# Side-chain replacements in a nanobody against a DUF4625 protein

The binder covers a mostly β-strand surface of a DUF4625 domain-containing protein from Phaeodactylibacter, where acidic and polar side chains alternate with leucines and valines. All structures here are model-generated, and their binding effects are predicted rather than measured.

Target sequence: MKKWIWALPMASLFLSSCSSRDAQLDVEAPNIKIMSPAPNSLYPTGTALPVDVVFDENLGLHTYFIWLVSLEDNMPYLVDKQHLHTLNLEVSLDFSLDGMAPGPYELLVEADDHDNNKTKATVPVRIE

Starting nanobody: QVQLQESGGGLVQPGGSLRLSCIASGRTLDIYVIGWFRQVPGKERTFVSGISWGGNGLYYVNSVKGRFTISRDRAKNTVYLQMNSLKPEDTAVYYCAAIDRVTGTEYWGQGTQVTVSS

The predicted pose of the binder on its target:
């Protein structure tokens, strides 16, 4: 799952205050801000995870993926994916946690622009 | 295939409100984001707002966030754009669009004019 963004051998730029850093890239990459969920927040299984993500600007958004990744087995669950050509975008949705095993997870947001600049952001979440 | 029919455009004063409607028909609407782009003469069409038909995703560009509200009525196969606090720069032809979330394929309505002028 992560490899579709990582098929391009480019390091990602983190701008989220709650994301762990993998790498930092040059300017012009899409800027990702995860407004919700809050870092290390707890959600019961069978409820909804509120997801609110802002994609800022300049070269234009091309494609993004939002995943919820289990940190126990690295299983990714697709939250949202869009192919939208826009300068900026805010996405708000509720993701159903039905059938999700309790444990540590990571919301992973991956985006690219029209010039193949890539970035990602993450926030840890726990399902109980 | 998806067919889209917009309505609700018109002339309004700055600070006013309009509600756009888009009736969607077609099979398997669940795979689409349905929403609006707008176009000012001489410029390219730009995304404004959308809503996932199959889920509950809401999508806005910064210039309209907090002023525009997108919603849907599944029983009527209709997407609504409530436009409040309208500004002259919101003047454009508004096109309803259905965007295939997997392929990016776009289906378009014929457009409805929104004019914000004193």

Numbering is sequential along each chain, not by an antibody scheme. Each step makes replacements in the working design, the best binder so far.

Step 1. Swap in Ile99→Asp/Thr103→Met and the binder ends up much weaker in prediction. In CDR3, Ile99 rests against target Leu84, while Thr103 only grazes target His83. The variant has no reliable pose. A charge beside leucine is plausibly costly, but the two replacements cannot be separated.

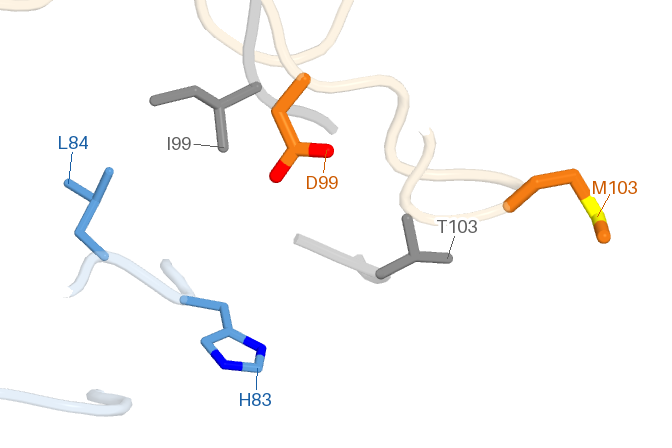
Ile99→Asp/Thr103→Met overlaid on the earlier pose near target His83 and Leu84, with old side chains gray, new ones orange and target residues blue. Each close-up shows one of several predicted models, with close polar atoms joined by dashes; the text follows the consensus of the predictions, so the two can differ.

Step 2. With Leu58→Pro/Arg101→Thr, binding is likely far looser than in the working design. Leu58 in CDR2 hydrogen-bonds backbone to backbone with target Ser92, and Arg101 in CDR3 forms a salt bridge with target Asp80. Proline lacks a backbone NH and threonine lacks a charge, so either could explain why no dependable complex emerges.

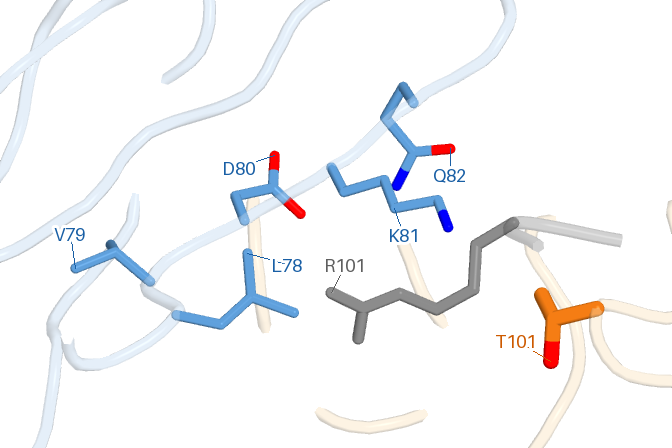
Arg101→Thr overlaid on the earlier pose near target Asp80, Lys81 and Gln82.

Step 3. For Asn56→Met, predicted binding is much lower. Asn56 in CDR2 lies against target Asp94 and hydrogen-bonds to its backbone. Methionine leaves the pose uncertain, which suggests that the small polar amide matters here.

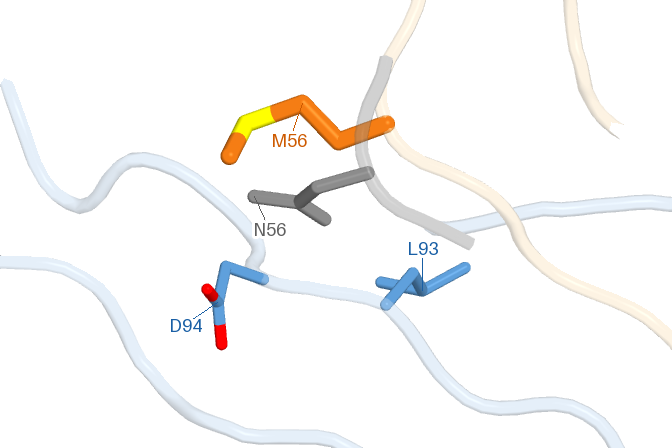
Asn56→Met beside target Leu93 and Asp94.

Step 4. Introducing Val33→Ile/Tyr59→Asp sharply decreases predicted affinity. Val33 in CDR1 scarcely reaches target Gln82. Tyr59 in CDR2 does much more, hydrogen-bonding to target Asp80 and Gln82 and packing against Gln82, Leu89 and Val91. No credible pose results, perhaps because aspartate removes the ring and adds negative charge near target Asp80.

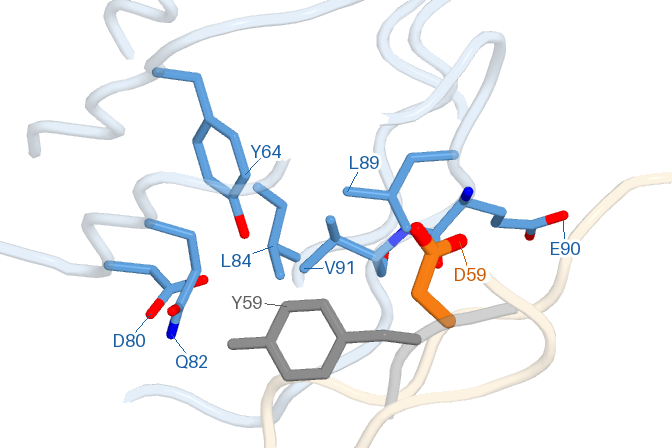
Tyr59→Asp overlaid on the earlier pose near target Asp80, Gln82, Leu89 and Val91.

Step 5. Swapping in Tyr59→Asn/Gly104→Ser gives a much weaker predicted binder. Gly104 in CDR3 only brushes target His83, and the variant cannot be placed reliably. Asparagine is neutral, so if position 59 is responsible, lost reach and packing fit better than charge alone.

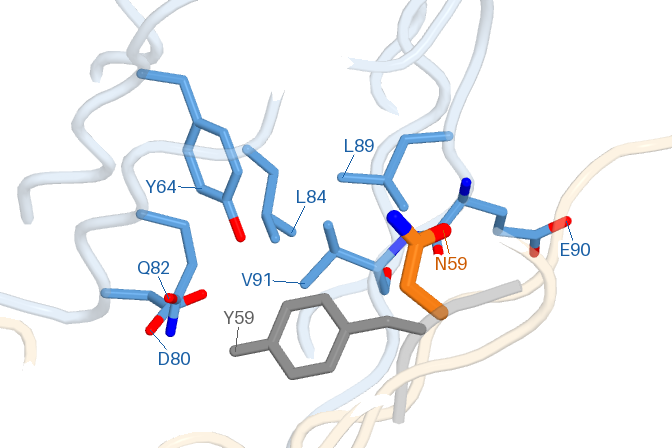
Tyr59→Asn overlaid on the earlier pose near target Asp80, Gln82, Leu89 and Val91.

Step 6. The Leu58→Ile/Tyr59→Gln variant is likely far looser than the working design. Its pose is unresolved. Glutamine can hydrogen-bond but offers no ring to target Leu89 and Val91, while isoleucine adds branching beside the backbone that pairs with target Ser92. Either may contribute.

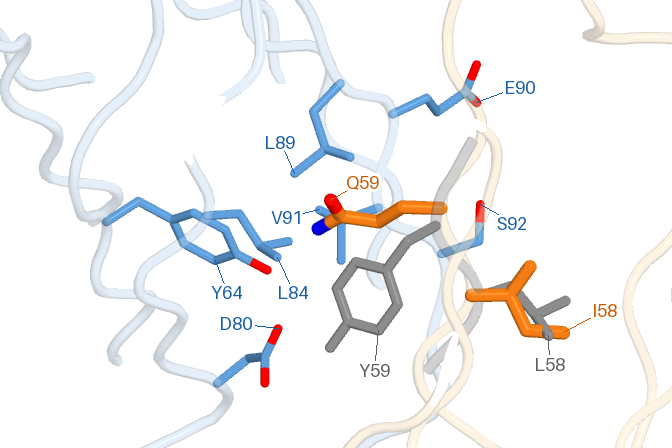
Leu58→Ile/Tyr59→Gln overlaid on the earlier pose near target Leu89, Val91 and Ser92.

Step 7. For Leu58→Thr, computed binding is much lower, and no trustworthy pose is found. Leucine's bond to target Ser92 uses backbone atoms that threonine also has, so the contacts do not explain the loss.

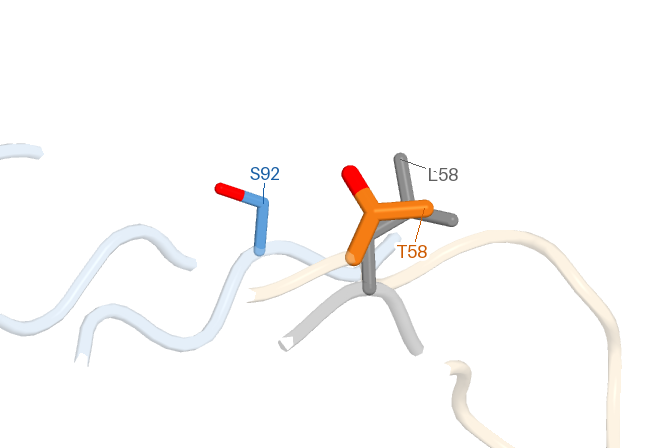
Leu58→Thr overlaid on the earlier pose beside target Ser92.

Step 8. Introducing Gly57→Arg greatly decreases predicted affinity. Gly57 in CDR2 lightly touches target Ser92 and Leu93 and lies between two binder residues that bond to the target backbone. The variant has no settled pose, possibly because a side chain disturbs this close approach.

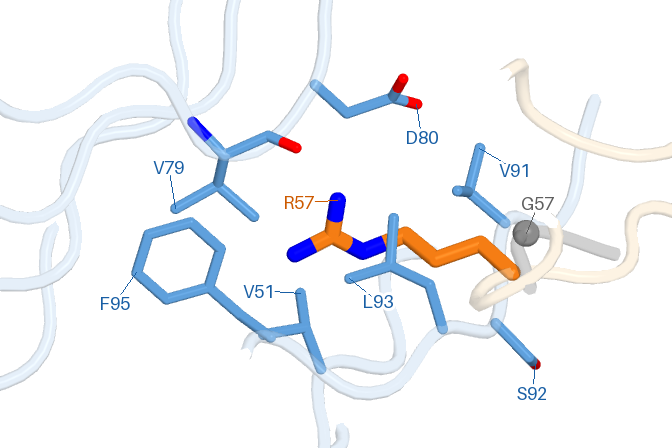
Gly57→Arg overlaid on the earlier pose near target Asp80, Ser92 and Leu93.

Step 9. Swap in Gly57→Ser and the modelled binder ends up far weaker. Even this small side chain beside target Ser92 and Leu93 leaves the complex undefined. The position may need glycine's minimal size or its unusual backbone freedom.

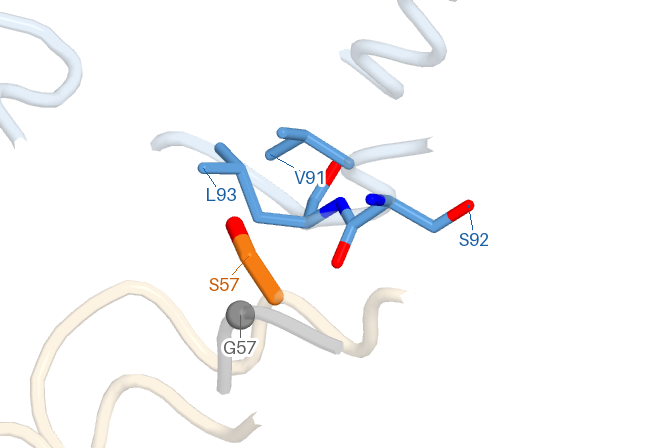
Gly57→Ser overlaid on the earlier pose near target Val91, Ser92 and Leu93.

Step 10. With Val33→Thr/Val102→Ile, binding is likely far tighter than in the working design. Threonine is about valine's size, but its hydroxyl turns a marginal contact with target Gln82 into a hydrogen bond. Ile102 in CDR3 skims target Lys81 much as valine does. The new bond is a plausible cause, though neither replacement is tested alone. Both are carried forward.

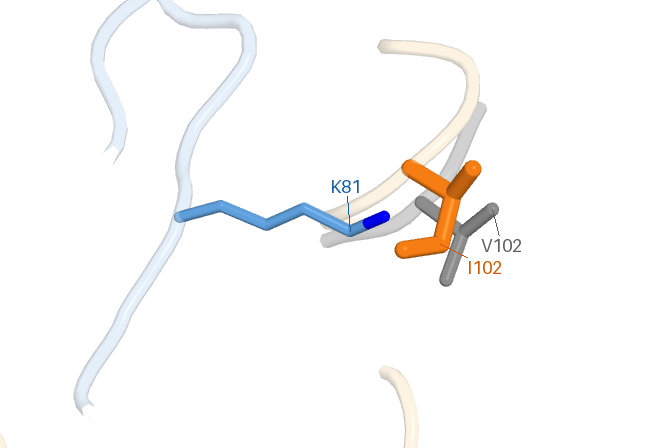
Val102→Ile beside target Lys81.

Step 11. For Leu58→Lys, predicted binding is much lower. The backbone bond with target Ser92 survives, but the pose shifts. As with threonine, the side chain appears to matter in a way that its direct contacts do not reveal.

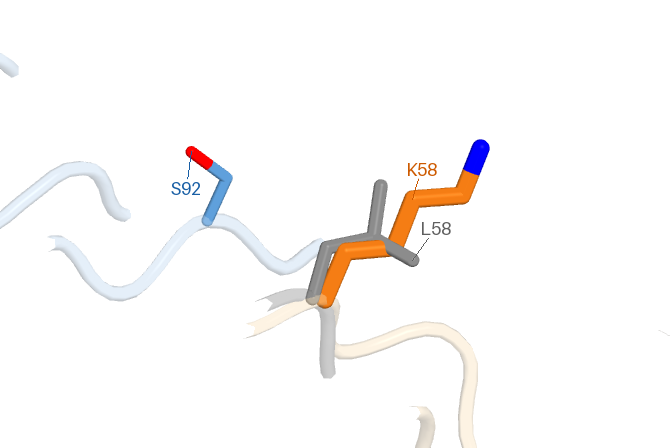
Leu58→Lys beside target Ser92.

Step 12. Introducing Asn56→Phe/Gly104→Lys markedly decreases predicted affinity, leaving no reliable pose. Phenylalanine, like methionine, cannot supply asparagine's polar amide at target Asp94. Lysine adds length and positive charge near target His83, and its share of the loss is unknown.

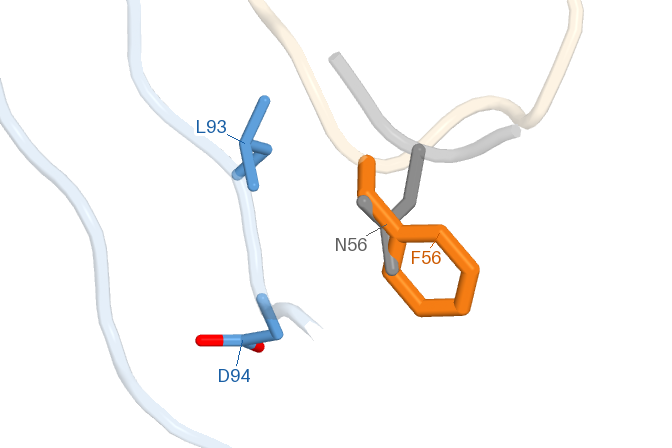
Asn56→Phe overlaid on the earlier pose beside target Leu93 and Asp94.

Step 13. Swapping in Gly104→Asp gives a stronger predicted binder. Aspartate packs against target His83, which glycine hardly reaches. A short acidic side chain can suit a histidine neighbour, and the added contact probably accounts for the gain, although no salt bridge is seen. Asp104 joins the working design.

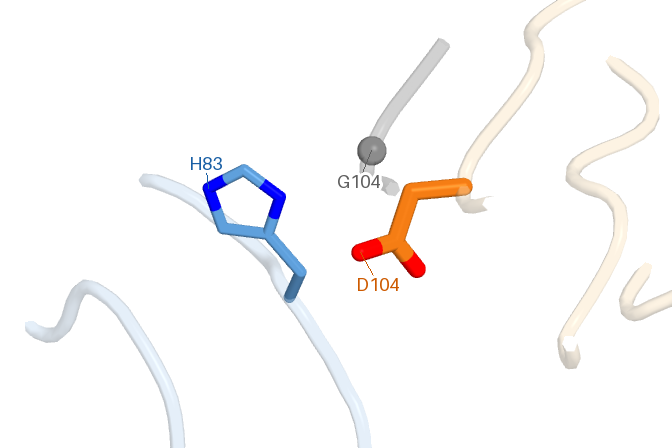
Gly104→Asp beside target His83.

Step 14. The Ser52→Arg/Glu106→Lys variant is likely tighter than the working design. Neither original residue has a persistent target contact. Arg52 in CDR2 forms a salt bridge with target Asp80 and a hydrogen bond to the Val79 backbone, while Lys106 in CDR3 bonds to the target's His83 backbone. Long basic side chains suit such carboxylate and carbonyl partners, but the credit cannot be divided. Elsewhere, framework Phe37 meets target Leu84 and Asn56 gains bonds to target Asp94, while Thr33 and Tyr59 lose their hydrogen bonds to target Gln82, and Tyr59 its packing there. Both replacements are kept.

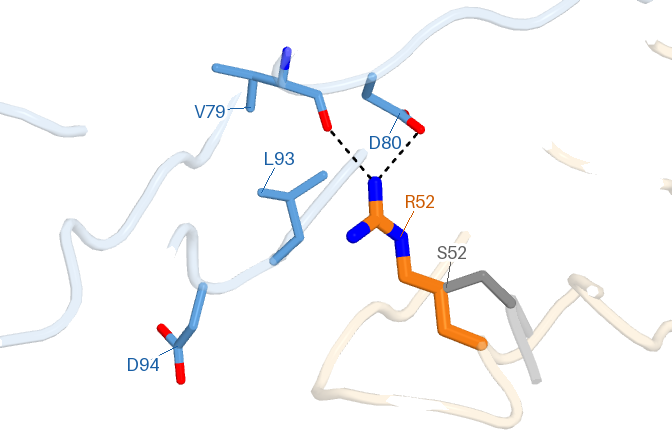
Ser52→Arg near target Val79, Asp80, Leu93 and Asp94.

Step 15. For Asn56→Gly/Gly57→Asp, computed binding is much lower. Gly56 loses its hold on target Asp94, and Asp57 packs against target Leu93 but sits near the like charge of Asp80. Three other contacts disappear: Phe37 with target Leu84, Arg52 with the target's Val79 backbone, and Ile102 with target Lys81. Renewed Tyr59 packing on target Gln82 and an Arg101 salt bridge to target Asp80 evidently do not compensate.

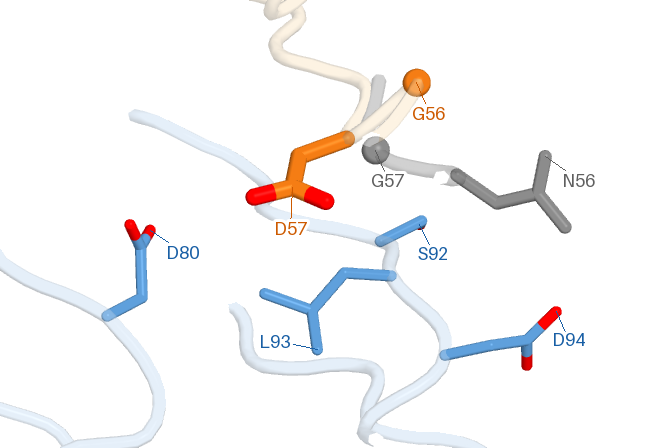
Asn56→Gly/Gly57→Asp near target Asp80, Leu93 and Asp94.

Step 16. Introducing Gly57→Phe/Leu58→Val greatly decreases predicted affinity. Phe57 lies against target Asp80 and Leu93, and Val58 keeps the backbone bond to target Ser92 while adding packing there. However, the same three contacts vanish as in step 15, suggesting that local bulk displaces the wider interface.

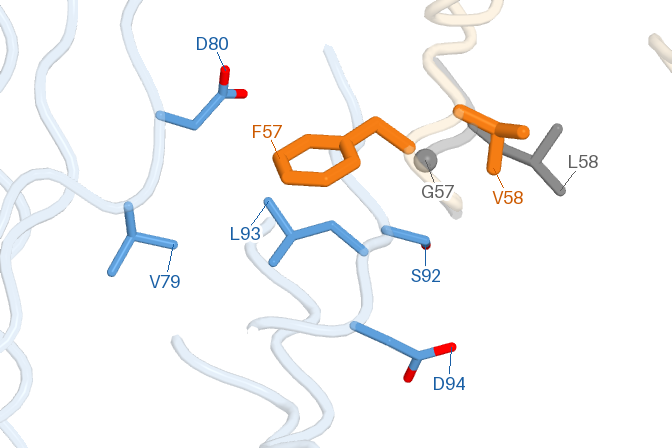
Gly57→Phe/Leu58→Val near target Asp80, Ser92 and Leu93.

Step 17. Swap in Tyr59→Arg/Ile99→Leu and the binder ends up far weaker in prediction. In the working design, Tyr59 bonds to target Asp80 and packs against Asp80, Leu89 and Val91, while Ile99 only grazes target Gln82. The variant has no dependable pose. Arginine could pair with aspartate but is probably a poor substitute for the ring on the hydrophobic patch.

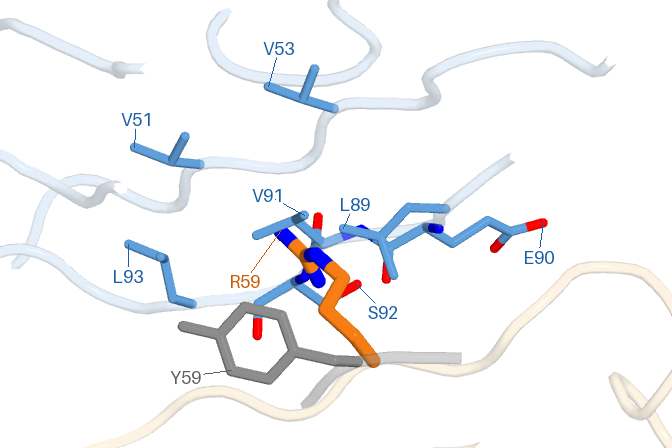
Tyr59→Arg overlaid on the earlier pose near target Leu89, Glu90 and Val91.

Step 18. With Gly57→Leu/Tyr59→Gly, binding is likely far looser than in the working design. Leucine adds bulk beside target Ser92 and Leu93, and glycine removes the side chain that spans target Asp80, Leu89 and Val91. Either could explain the absence of a credible pose.

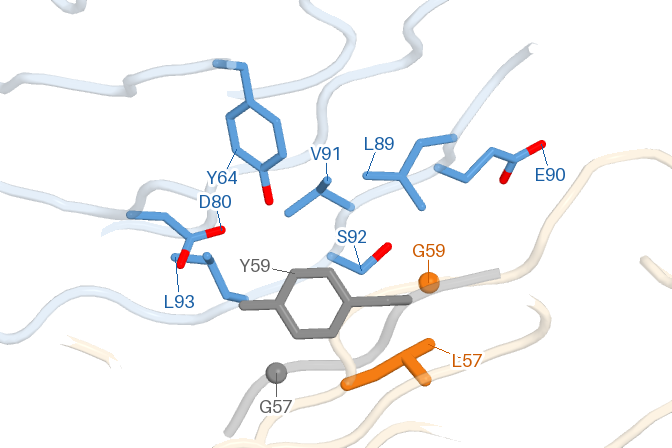
Gly57→Leu/Tyr59→Gly overlaid on the earlier pose near target Asp80, Leu89, Val91 and Leu93.

The best design overall is that of step 14, carrying Val33→Thr/Ser52→Arg/Val102→Ile/Gly104→Asp/Glu106→Lys. It has a confidently modelled interface and is predicted to bind far better than the starting nanobody.

Final nanobody: QVQLQESGGGLVQPGGSLRLSCIASGRTLDIYTIGWFRQVPGKERTFVSGIRWGGNGLYYVNSVKGRFTISRDRAKNTVYLQMNSLKPEDTAVYYCAAIDRITDTKYWGQGTQVTVSS

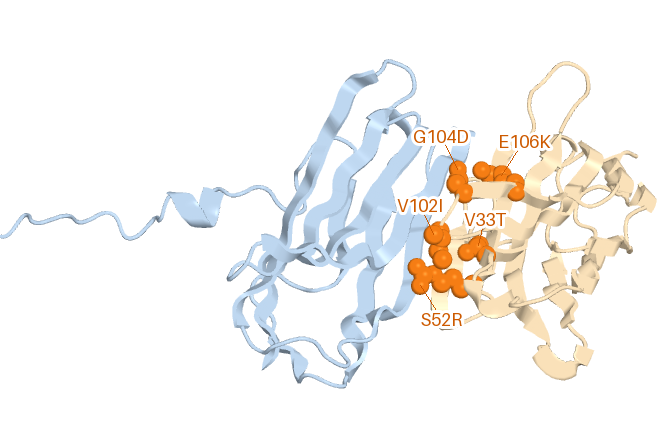
The final complex, with the target pale blue, the binder pale orange and the replaced side chains as orange spheres.

Against this target, the predictions favor backbone pairing along one strand, with binder Asn56, Leu58 and Tyr60 bonded to target Asp94, Ser92 and Glu90. Framework Asn62 and Lys65 extend that contact to target Asn88 and Glu90. Aromatic side chains at binder positions 37, 47 and 59 cover the target's Leu84, Leu89 and Val91.

Around this core, the models favor arginine at binder position 52 facing target Asp80, with a short acid at 104 and lysine at 106 meeting target His83. Thr33 and Ile102 are favored as a pair, although only the Ile102 backbone bond to target Lys81 features in the final interface.

The predictions favor keeping the binder's Asn56, Gly57, Leu58 and Tyr59, since every variant that alters this segment fares much worse, though Tyr59 is only replaced alongside other residues. The main things to avoid are a nonpolar side chain at 56, any side chain at 57, the replacement of leucine at 58 and the loss of the ring at 59.